The binder covers a mostly helical face of a bacterial DUF7700 domain-containing protein. Two stretches of the target make up this face, one midway along the chain and one near its end, and they mix greasy side chains with charged and polar ones. The binder is a nanobody that reaches this surface with its loops CDR1, CDR2 and CDR3.

Target sequence: MSLSRTFEAGNIWLTVEYRHFGGDEGYDIRVYSRINGNPRQILRFDCFRYQPHYHYDPLGRDERVELAGYGMSDAILWTLKQLTYHLPEMLTQAGYPDVAAGVQPEAVREAVAKLEEHLTAVLGRS

Starting nanobody: QVQLVESGGGLVQAEGSLRLSCLVSGDKFSVLELGWYRQAPGKQREFVARIRVVSGIKYADSVRGRFTISKDNSKKTLYLQMGSLQPEDTAVYYCRLIILGSYWGQGTQVTVSS

Residues are numbered sequentially along each chain, with no antibody numbering scheme. All structures and effects here are computed, and none has been confirmed by experiment. Every edit is to the nanobody, and each variant is compared with the baseline, the best design up to that point.

What happens when Val54, in CDR2, is changed to His? Computed binding goes down sharply. The valine packs against the target's Val112, Ala113 and Glu116, and its backbone hydrogen-bonds to Glu116. With histidine, the nanobody cannot be placed reliably. A larger, polar ring may fit poorly on this partly greasy patch.

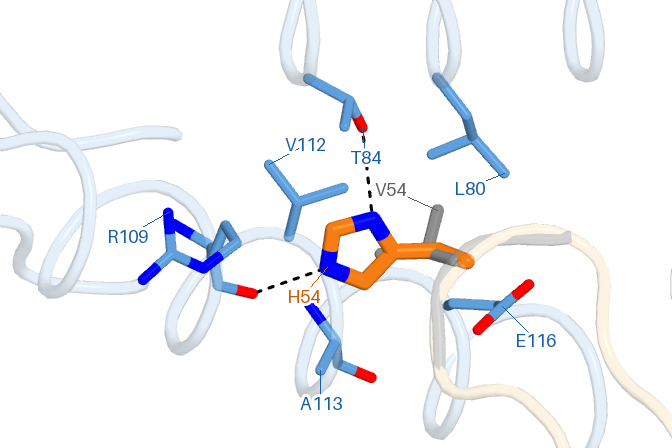
Val54 to His near target Val112, Ala113 and Glu116, with the old side chain gray, the new one orange and the target's residues blue. In every panel, a dashed line is a polar contact in that particular model; the discussion ignores those that don't recur across predictions.

How about Val54 to Arg, together with Arg96 to Tyr in CDR3? Predicted affinity falls steeply, and the modelled complex is uncertain. A long, charged chain replaces the compact valine, while position 96 gives up the arginine that hydrogen-bonds to the backbone of target Gly124. Either edit could be responsible.

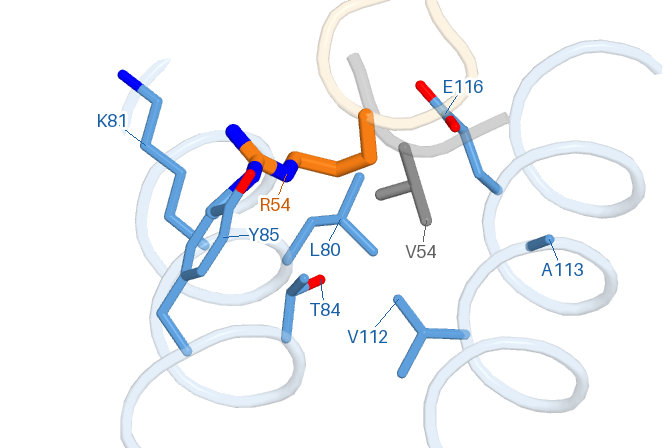
Val54 to Arg, with target Val112, Ala113 and Glu116.

What do Val31 to Met in CDR1 and Ile99 to Gln in CDR3 do? The pair brings a large fall in predicted affinity. In the baseline, Val31 only grazes target Leu77, and Ile99 rests on target Ser73. No dependable binding geometry emerges for the variant, and these modest contacts do little to explain why.

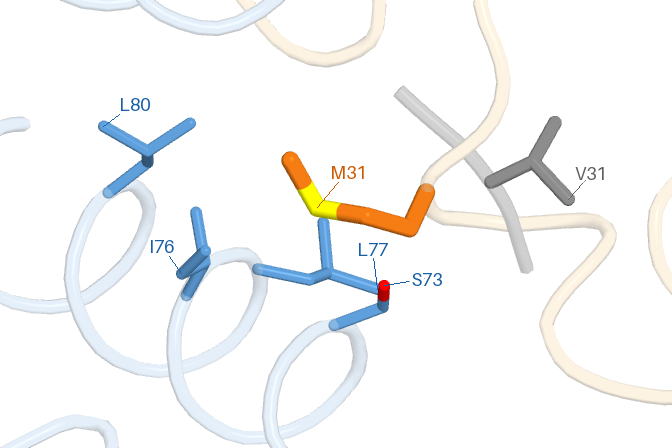
Val31 to Met, with target Ser73, Ile76, Leu77 and Leu80.

Suppose CDR2 takes both Arg52 to Leu and Ile57 to Thr: what follows? Computed binding goes far down, with no trustworthy placement. Arg52 lies against target Glu116 and Thr120 and hydrogen-bonds to the threonine, which a leucine side chain cannot do. Ile57 has no consistent target contact, making the arginine the more obvious suspect, though the edits are not separated.

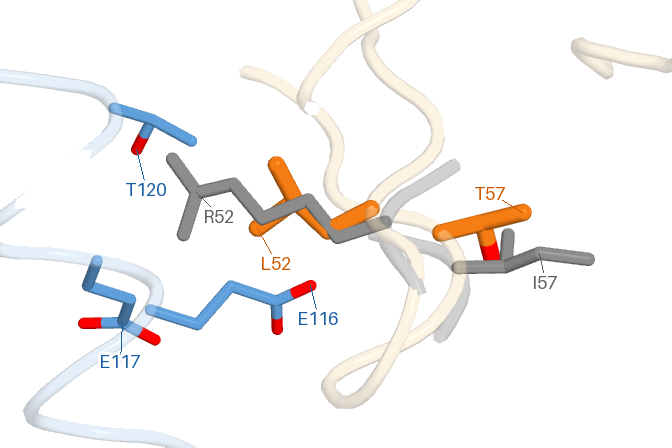
Arg52 to Leu and Ile57 to Thr, with target Glu116, Glu117 and Thr120.

And Ser30 to Asp in CDR1, with Val53 to Leu in CDR2? Predicted affinity rises. Where serine only brushed target Leu77, aspartate forms a salt bridge with target Lys81. Leu53 keeps valine's packing on Lys81 and its backbone hydrogen bond to Glu116, and also reaches target Leu77 and Leu80. Charge pairing and wider hydrophobic contact could both help, even as the binder's Arg52 stops packing on Thr120. Both edits enter the baseline.

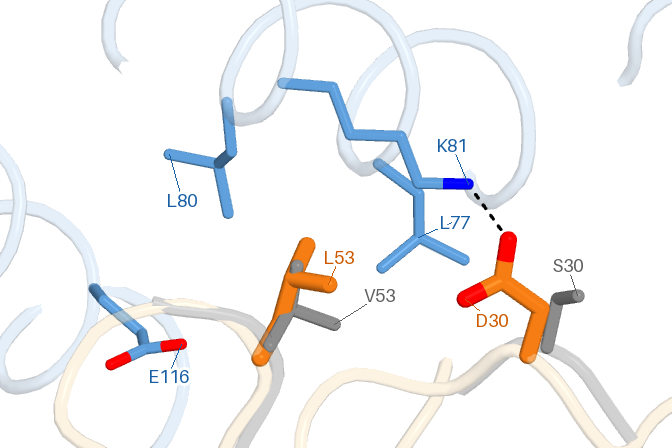
Val53 to Leu and Ser30 to Asp, with target Leu77, Leu80, Lys81 and Glu116.

What comes of Asp30 to Trp, paired with Ile98 to Thr in CDR3? There is a large drop in computed binding. Tryptophan gives up the salt bridge and merely skims target Leu77. The smaller, more polar threonine keeps target Thr120 and Leu123 but loses Gly124. Neighbors shift too: the binder's Leu32 trades Thr120 for Leu119, its Glu33 picks up Thr120, and its Leu100 leaves Ser73. The cost may be spread across these changes.

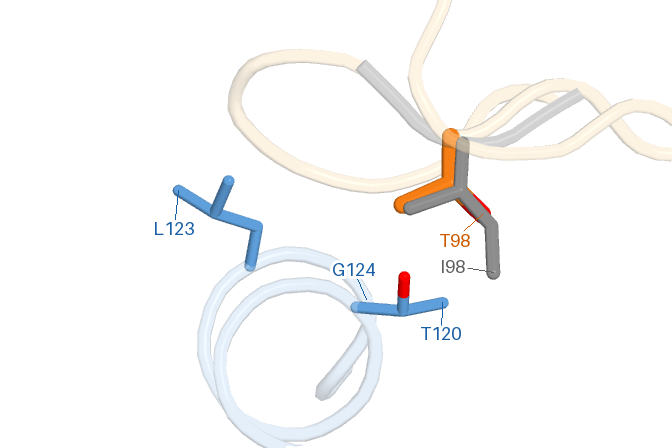
Ile98 to Thr, with target Thr120, Leu123 and Gly124.

How does the design respond to Val31 to Met with Leu53 to Lys? Predicted affinity falls a long way, and the nanobody's position becomes uncertain. Lysine would bring a positive charge to where leucine packs on target Leu77, Leu80 and Lys81, plausibly a poor match for all three. But Met31 has now appeared in two variants with this result, so it may contribute.

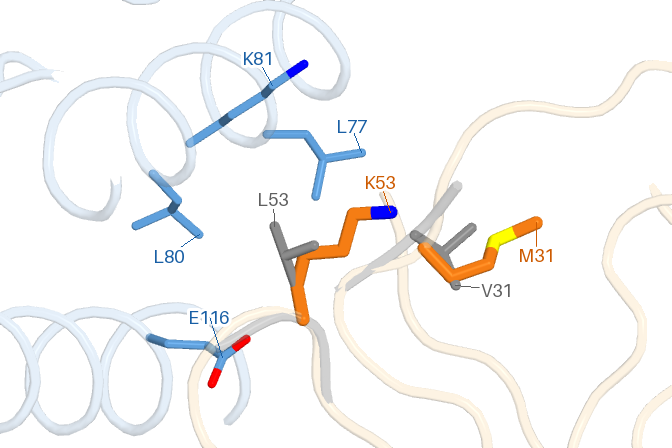
Leu53 to Lys and Val31 to Met, with target Leu77, Leu80, Lys81 and Glu116.

What about two CDR3 edits, Arg96 to Ser and Leu100 to Thr? Computed binding goes down. Serine makes no lasting target contact, so the hydrogen bond to the Gly124 backbone disappears. Threonine still meets target Ser73 but no longer packs on Met72. Both side chains are shorter, and lost reach is a reasonable explanation at either position.

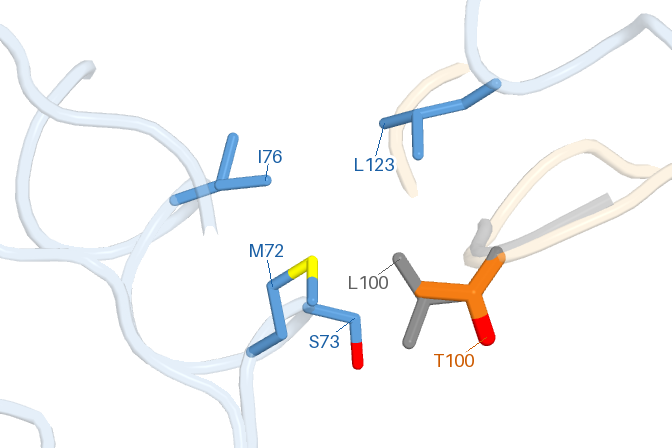
Leu100 to Thr, with target Met72, Ser73, Ile76 and Leu123.

Where does Arg52 to Lys, on its own, leave the design? Predicted affinity falls. The baseline arginine packs on target Glu116; lysine keeps that contact and the positive charge, and adds packing and a hydrogen bond to target Thr120. The contacts therefore do not account for the result. Arginine's broad, flat tip may suit this site in a way that charge alone does not.

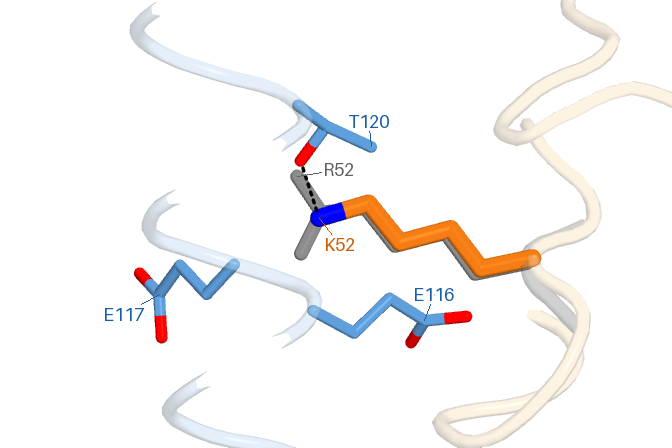
Arg52 to Lys, with target Glu116, Glu117 and Thr120.

What does Val54 to His do now that its neighbor is Leu53? Computed binding again goes down sharply, and no reliable complex is modelled. Valine's fit against target Val112, Ala113 and Glu116 seems hard for histidine to reproduce in either background.

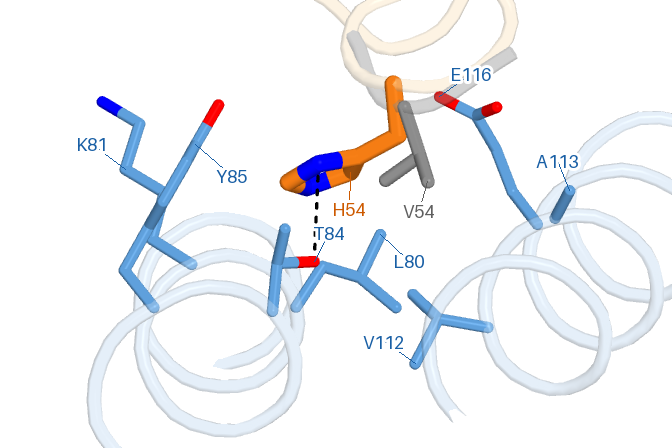
Val54 to His, with target Val112, Ala113 and Glu116 among the surrounding residues.

What is the effect of Ile98 to Val? Predicted affinity stays about level. Valine is one carbon smaller, yet it still packs on target Thr120, Leu123 and Gly124. Nearby, the binder's Glu33 gains contact with Thr120 as its Leu32 loses it. The site apparently accepts either branched, hydrophobic residue, and the baseline keeps isoleucine.

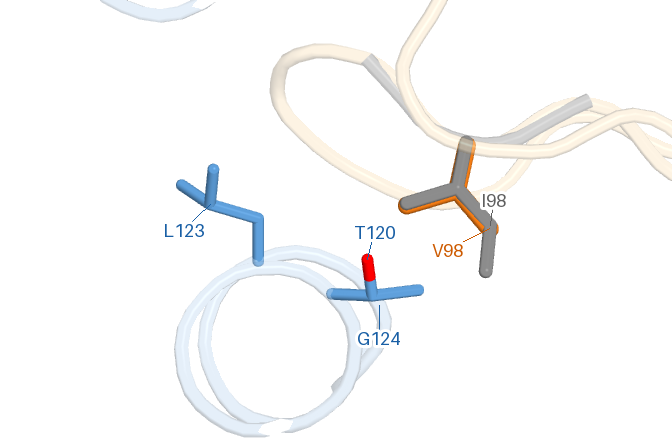
Ile98 to Val, with target Thr120, Leu123 and Gly124.

How does Gly101 to Tyr, in CDR3, fare? Computed binding goes down by a wide margin. Glycine makes a backbone-to-backbone hydrogen bond with target Leu123, whereas tyrosine hardly meets that residue. The binder's Arg52 regains its packing on Thr120, but the bulky ring adds no firm contact and may prevent the loop from sitting close.

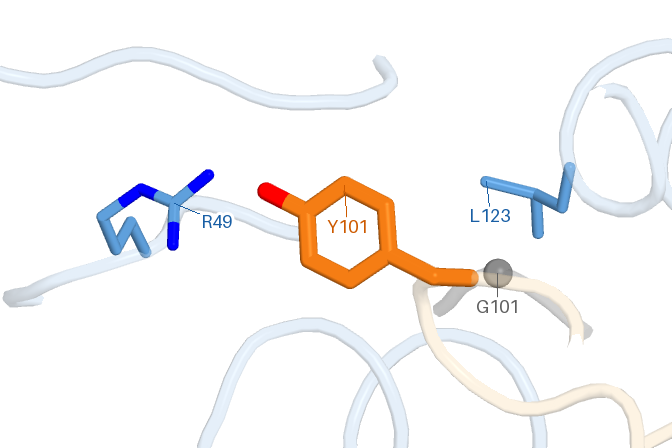
Gly101 to Tyr, with target Arg49 and Leu123.

And if Gly101 to Thr comes with Ile99 to Val? The fall in predicted affinity is large. Threonine exchanges the Leu123 backbone bond for a hydrogen bond to target Ser126, and Arg52 again packs on Thr120. Val99 only brushes target Ser73 and Leu123, where isoleucine packed on Ser73. Threonine's branching might constrain the loop, but its effect cannot be separated from valine's.

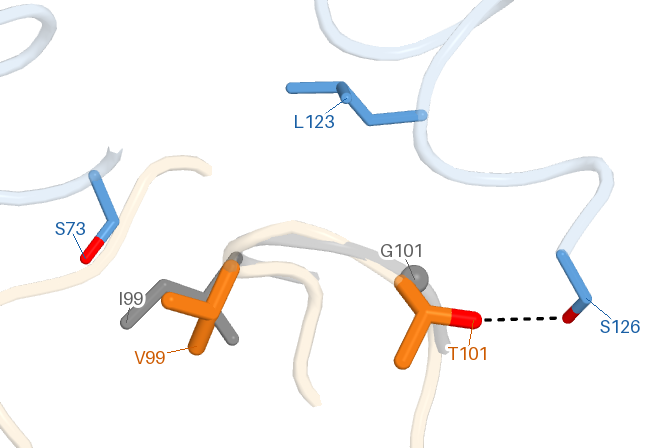
Ile99 to Val and Gly101 to Thr, with target Ser73, Leu123 and Ser126.

What does Gly101 to Ser do by itself? Computed binding goes up. Serine also gives up the backbone bond to Leu123, so losing that bond cannot alone explain the earlier drops. It packs against target Ser126, while the binder's Asp30 gains Leu77 and its Ile99 eases off Ser73. A small, unbranched side chain seems able to add contact without crowding the loop. Ser101 joins the baseline.

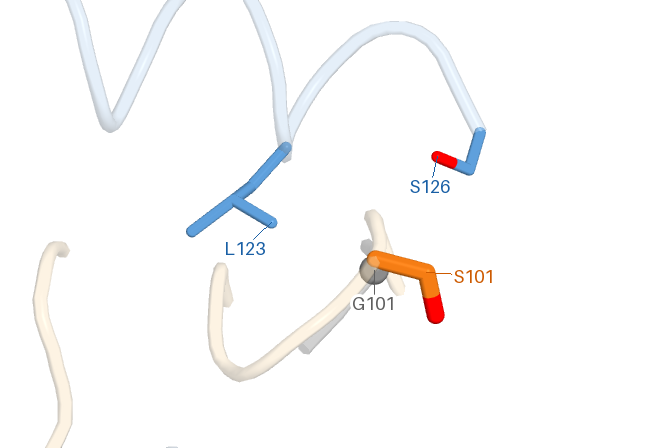
Gly101 to Ser, with target Leu123 and Ser126.

What results from Val54 to Tyr with Ile99 to Leu? Predicted affinity falls. Tyrosine keeps valine's contacts, adds target Leu80 and Thr84, and hydrogen-bonds to the Lys81 backbone. Leu99 packs on target Ser73, and the binder's Ser55 gains Ala113. However, Asp30 loses both Leu77 and its salt bridge, and Leu53 comes off Lys81. A ring can evidently fit at position 54, but perhaps only by disturbing its neighbors.

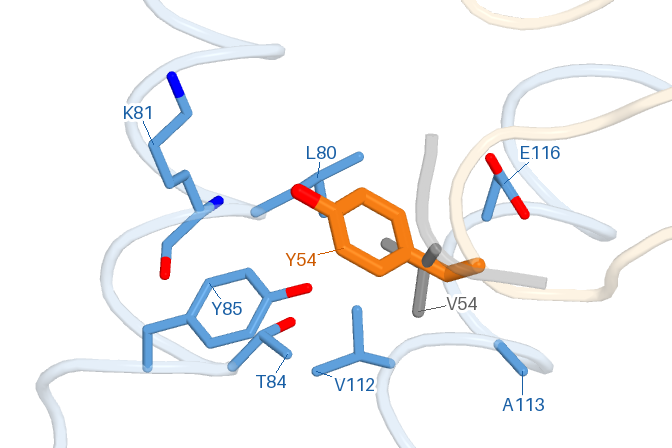
Val54 to Tyr, with target Leu80, Lys81, Thr84, Val112, Ala113 and Glu116.

How do Glu33 to Leu in CDR1 and Leu53 to Pro play out? Down goes computed binding. Leu33 packs on target Thr120, which glutamate only grazed, and the binder's Arg52 gains Glu117. Proline, though, loses firm packing on target Leu77 and Lys81 and, lacking a backbone NH, cannot donate the hydrogen bond to Glu116. Asp30 also slips off Leu77. These losses probably outweigh the gains.

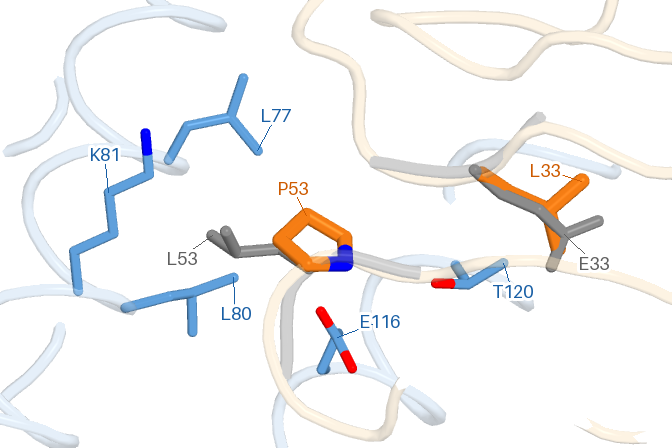
Leu53 to Pro and Glu33 to Leu, with target Leu77, Lys81, Glu116 and Thr120.

What about Asp30 to Asn together with Val31 to Ala? Predicted affinity rises. The contacts offer no explanation: asparagine gives up the salt bridge to target Lys81 and touches Leu77 only lightly, alanine grazes Leu77 as valine did, and the binder's Ser102 stops packing on Gly124. Removing charge or bulk might let CDR1 settle more comfortably. Both edits are carried forward, and the salt bridge appears dispensable.

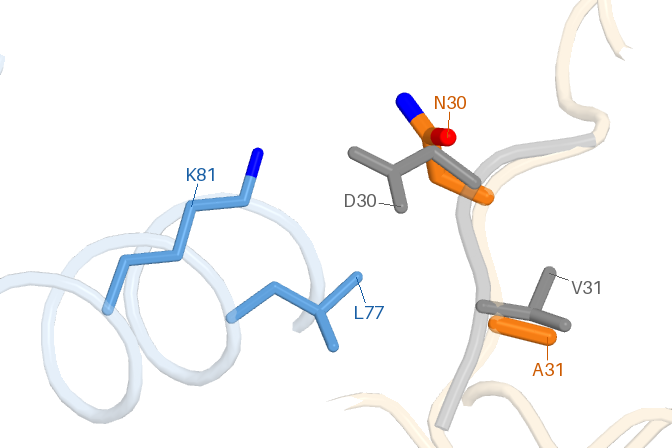
Asp30 to Asn and Val31 to Ala, with target Leu77 and Lys81.

What happens with Leu53 to Ile and Leu100 to Ile? Computed binding goes down. Ile53 retains the packing on target Leu77 and Lys81 and the backbone bond to Glu116. Ile100 keeps target Ser73 but loses Met72, while the binder's Ser102 regains Gly124. Thr100 lost Met72 too, which suggests that branching close to the backbone limits reach here, although neither edit at position 100 is tested alone.

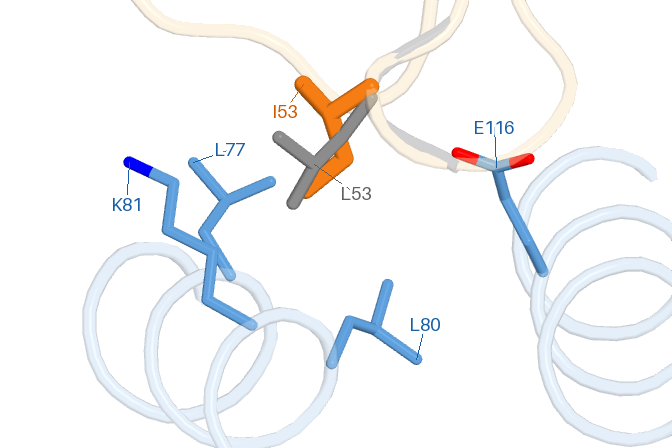
Leu53 to Ile, with target Leu77, Leu80, Lys81 and Glu116.

The best design overall carries Ser30 to Asn, Val31 to Ala, Val53 to Leu and Gly101 to Ser. Its predicted affinity is far above that of the starting nanobody, and its interface is modelled with confidence.

Final nanobody: QVQLVESGGGLVQAEGSLRLSCLVSGDKFNALELGWYRQAPGKQREFVARIRLVSGIKYADSVRGRFTISKDNSKKTLYLQMGSLQPEDTAVYYCRLIILSSYWGQGTQVTVSS

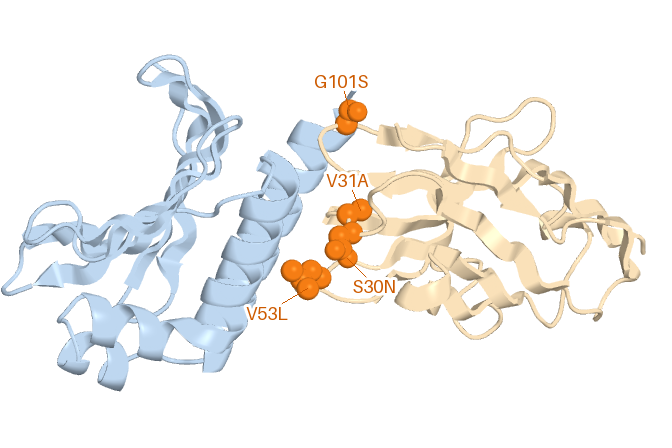
The whole final complex, with the target pale blue, the binder pale orange and the side chains that differ from the start as orange spheres.

So what does this target want from a binder? The predictions favor a CDR2 that holds target Glu116 through the backbones of binder residues 53, 54 and 55 and the Ser55 side chain. They favor arginine at 52 against Glu116 and Thr120, leucine at 53 against Leu77 and Lys81, and a compact valine at 54 against Val112 and Ala113, with its backbone also bonding to target Arg109.

In CDR3, they favor isoleucine or valine at 98 over target Thr120, Leu123 and Gly124, leucine at 100 reaching Met72, and a small serine at 101 beside Ser126. The binder's Arg96 and Ser102 both hydrogen-bond to the Gly124 backbone. In CDR1, neutral Asn30 and small Ala31 do best as a pair. Lys28, paired with target Asp74, and Leu32, lying on target Leu77, Thr120 and Leu123, also support the modelled interface, though neither is varied.

The clearest things to avoid, each tested singly, are lysine at 52, histidine at 54 and tyrosine at 101. Paired edits also caution against methionine at 31, lysine or proline at 53, other large residues at 54, and replacing Arg96 or Leu100. Above all, the predictions favor side chains that fit without displacing their neighbors, since added contacts alone do not reliably raise computed binding.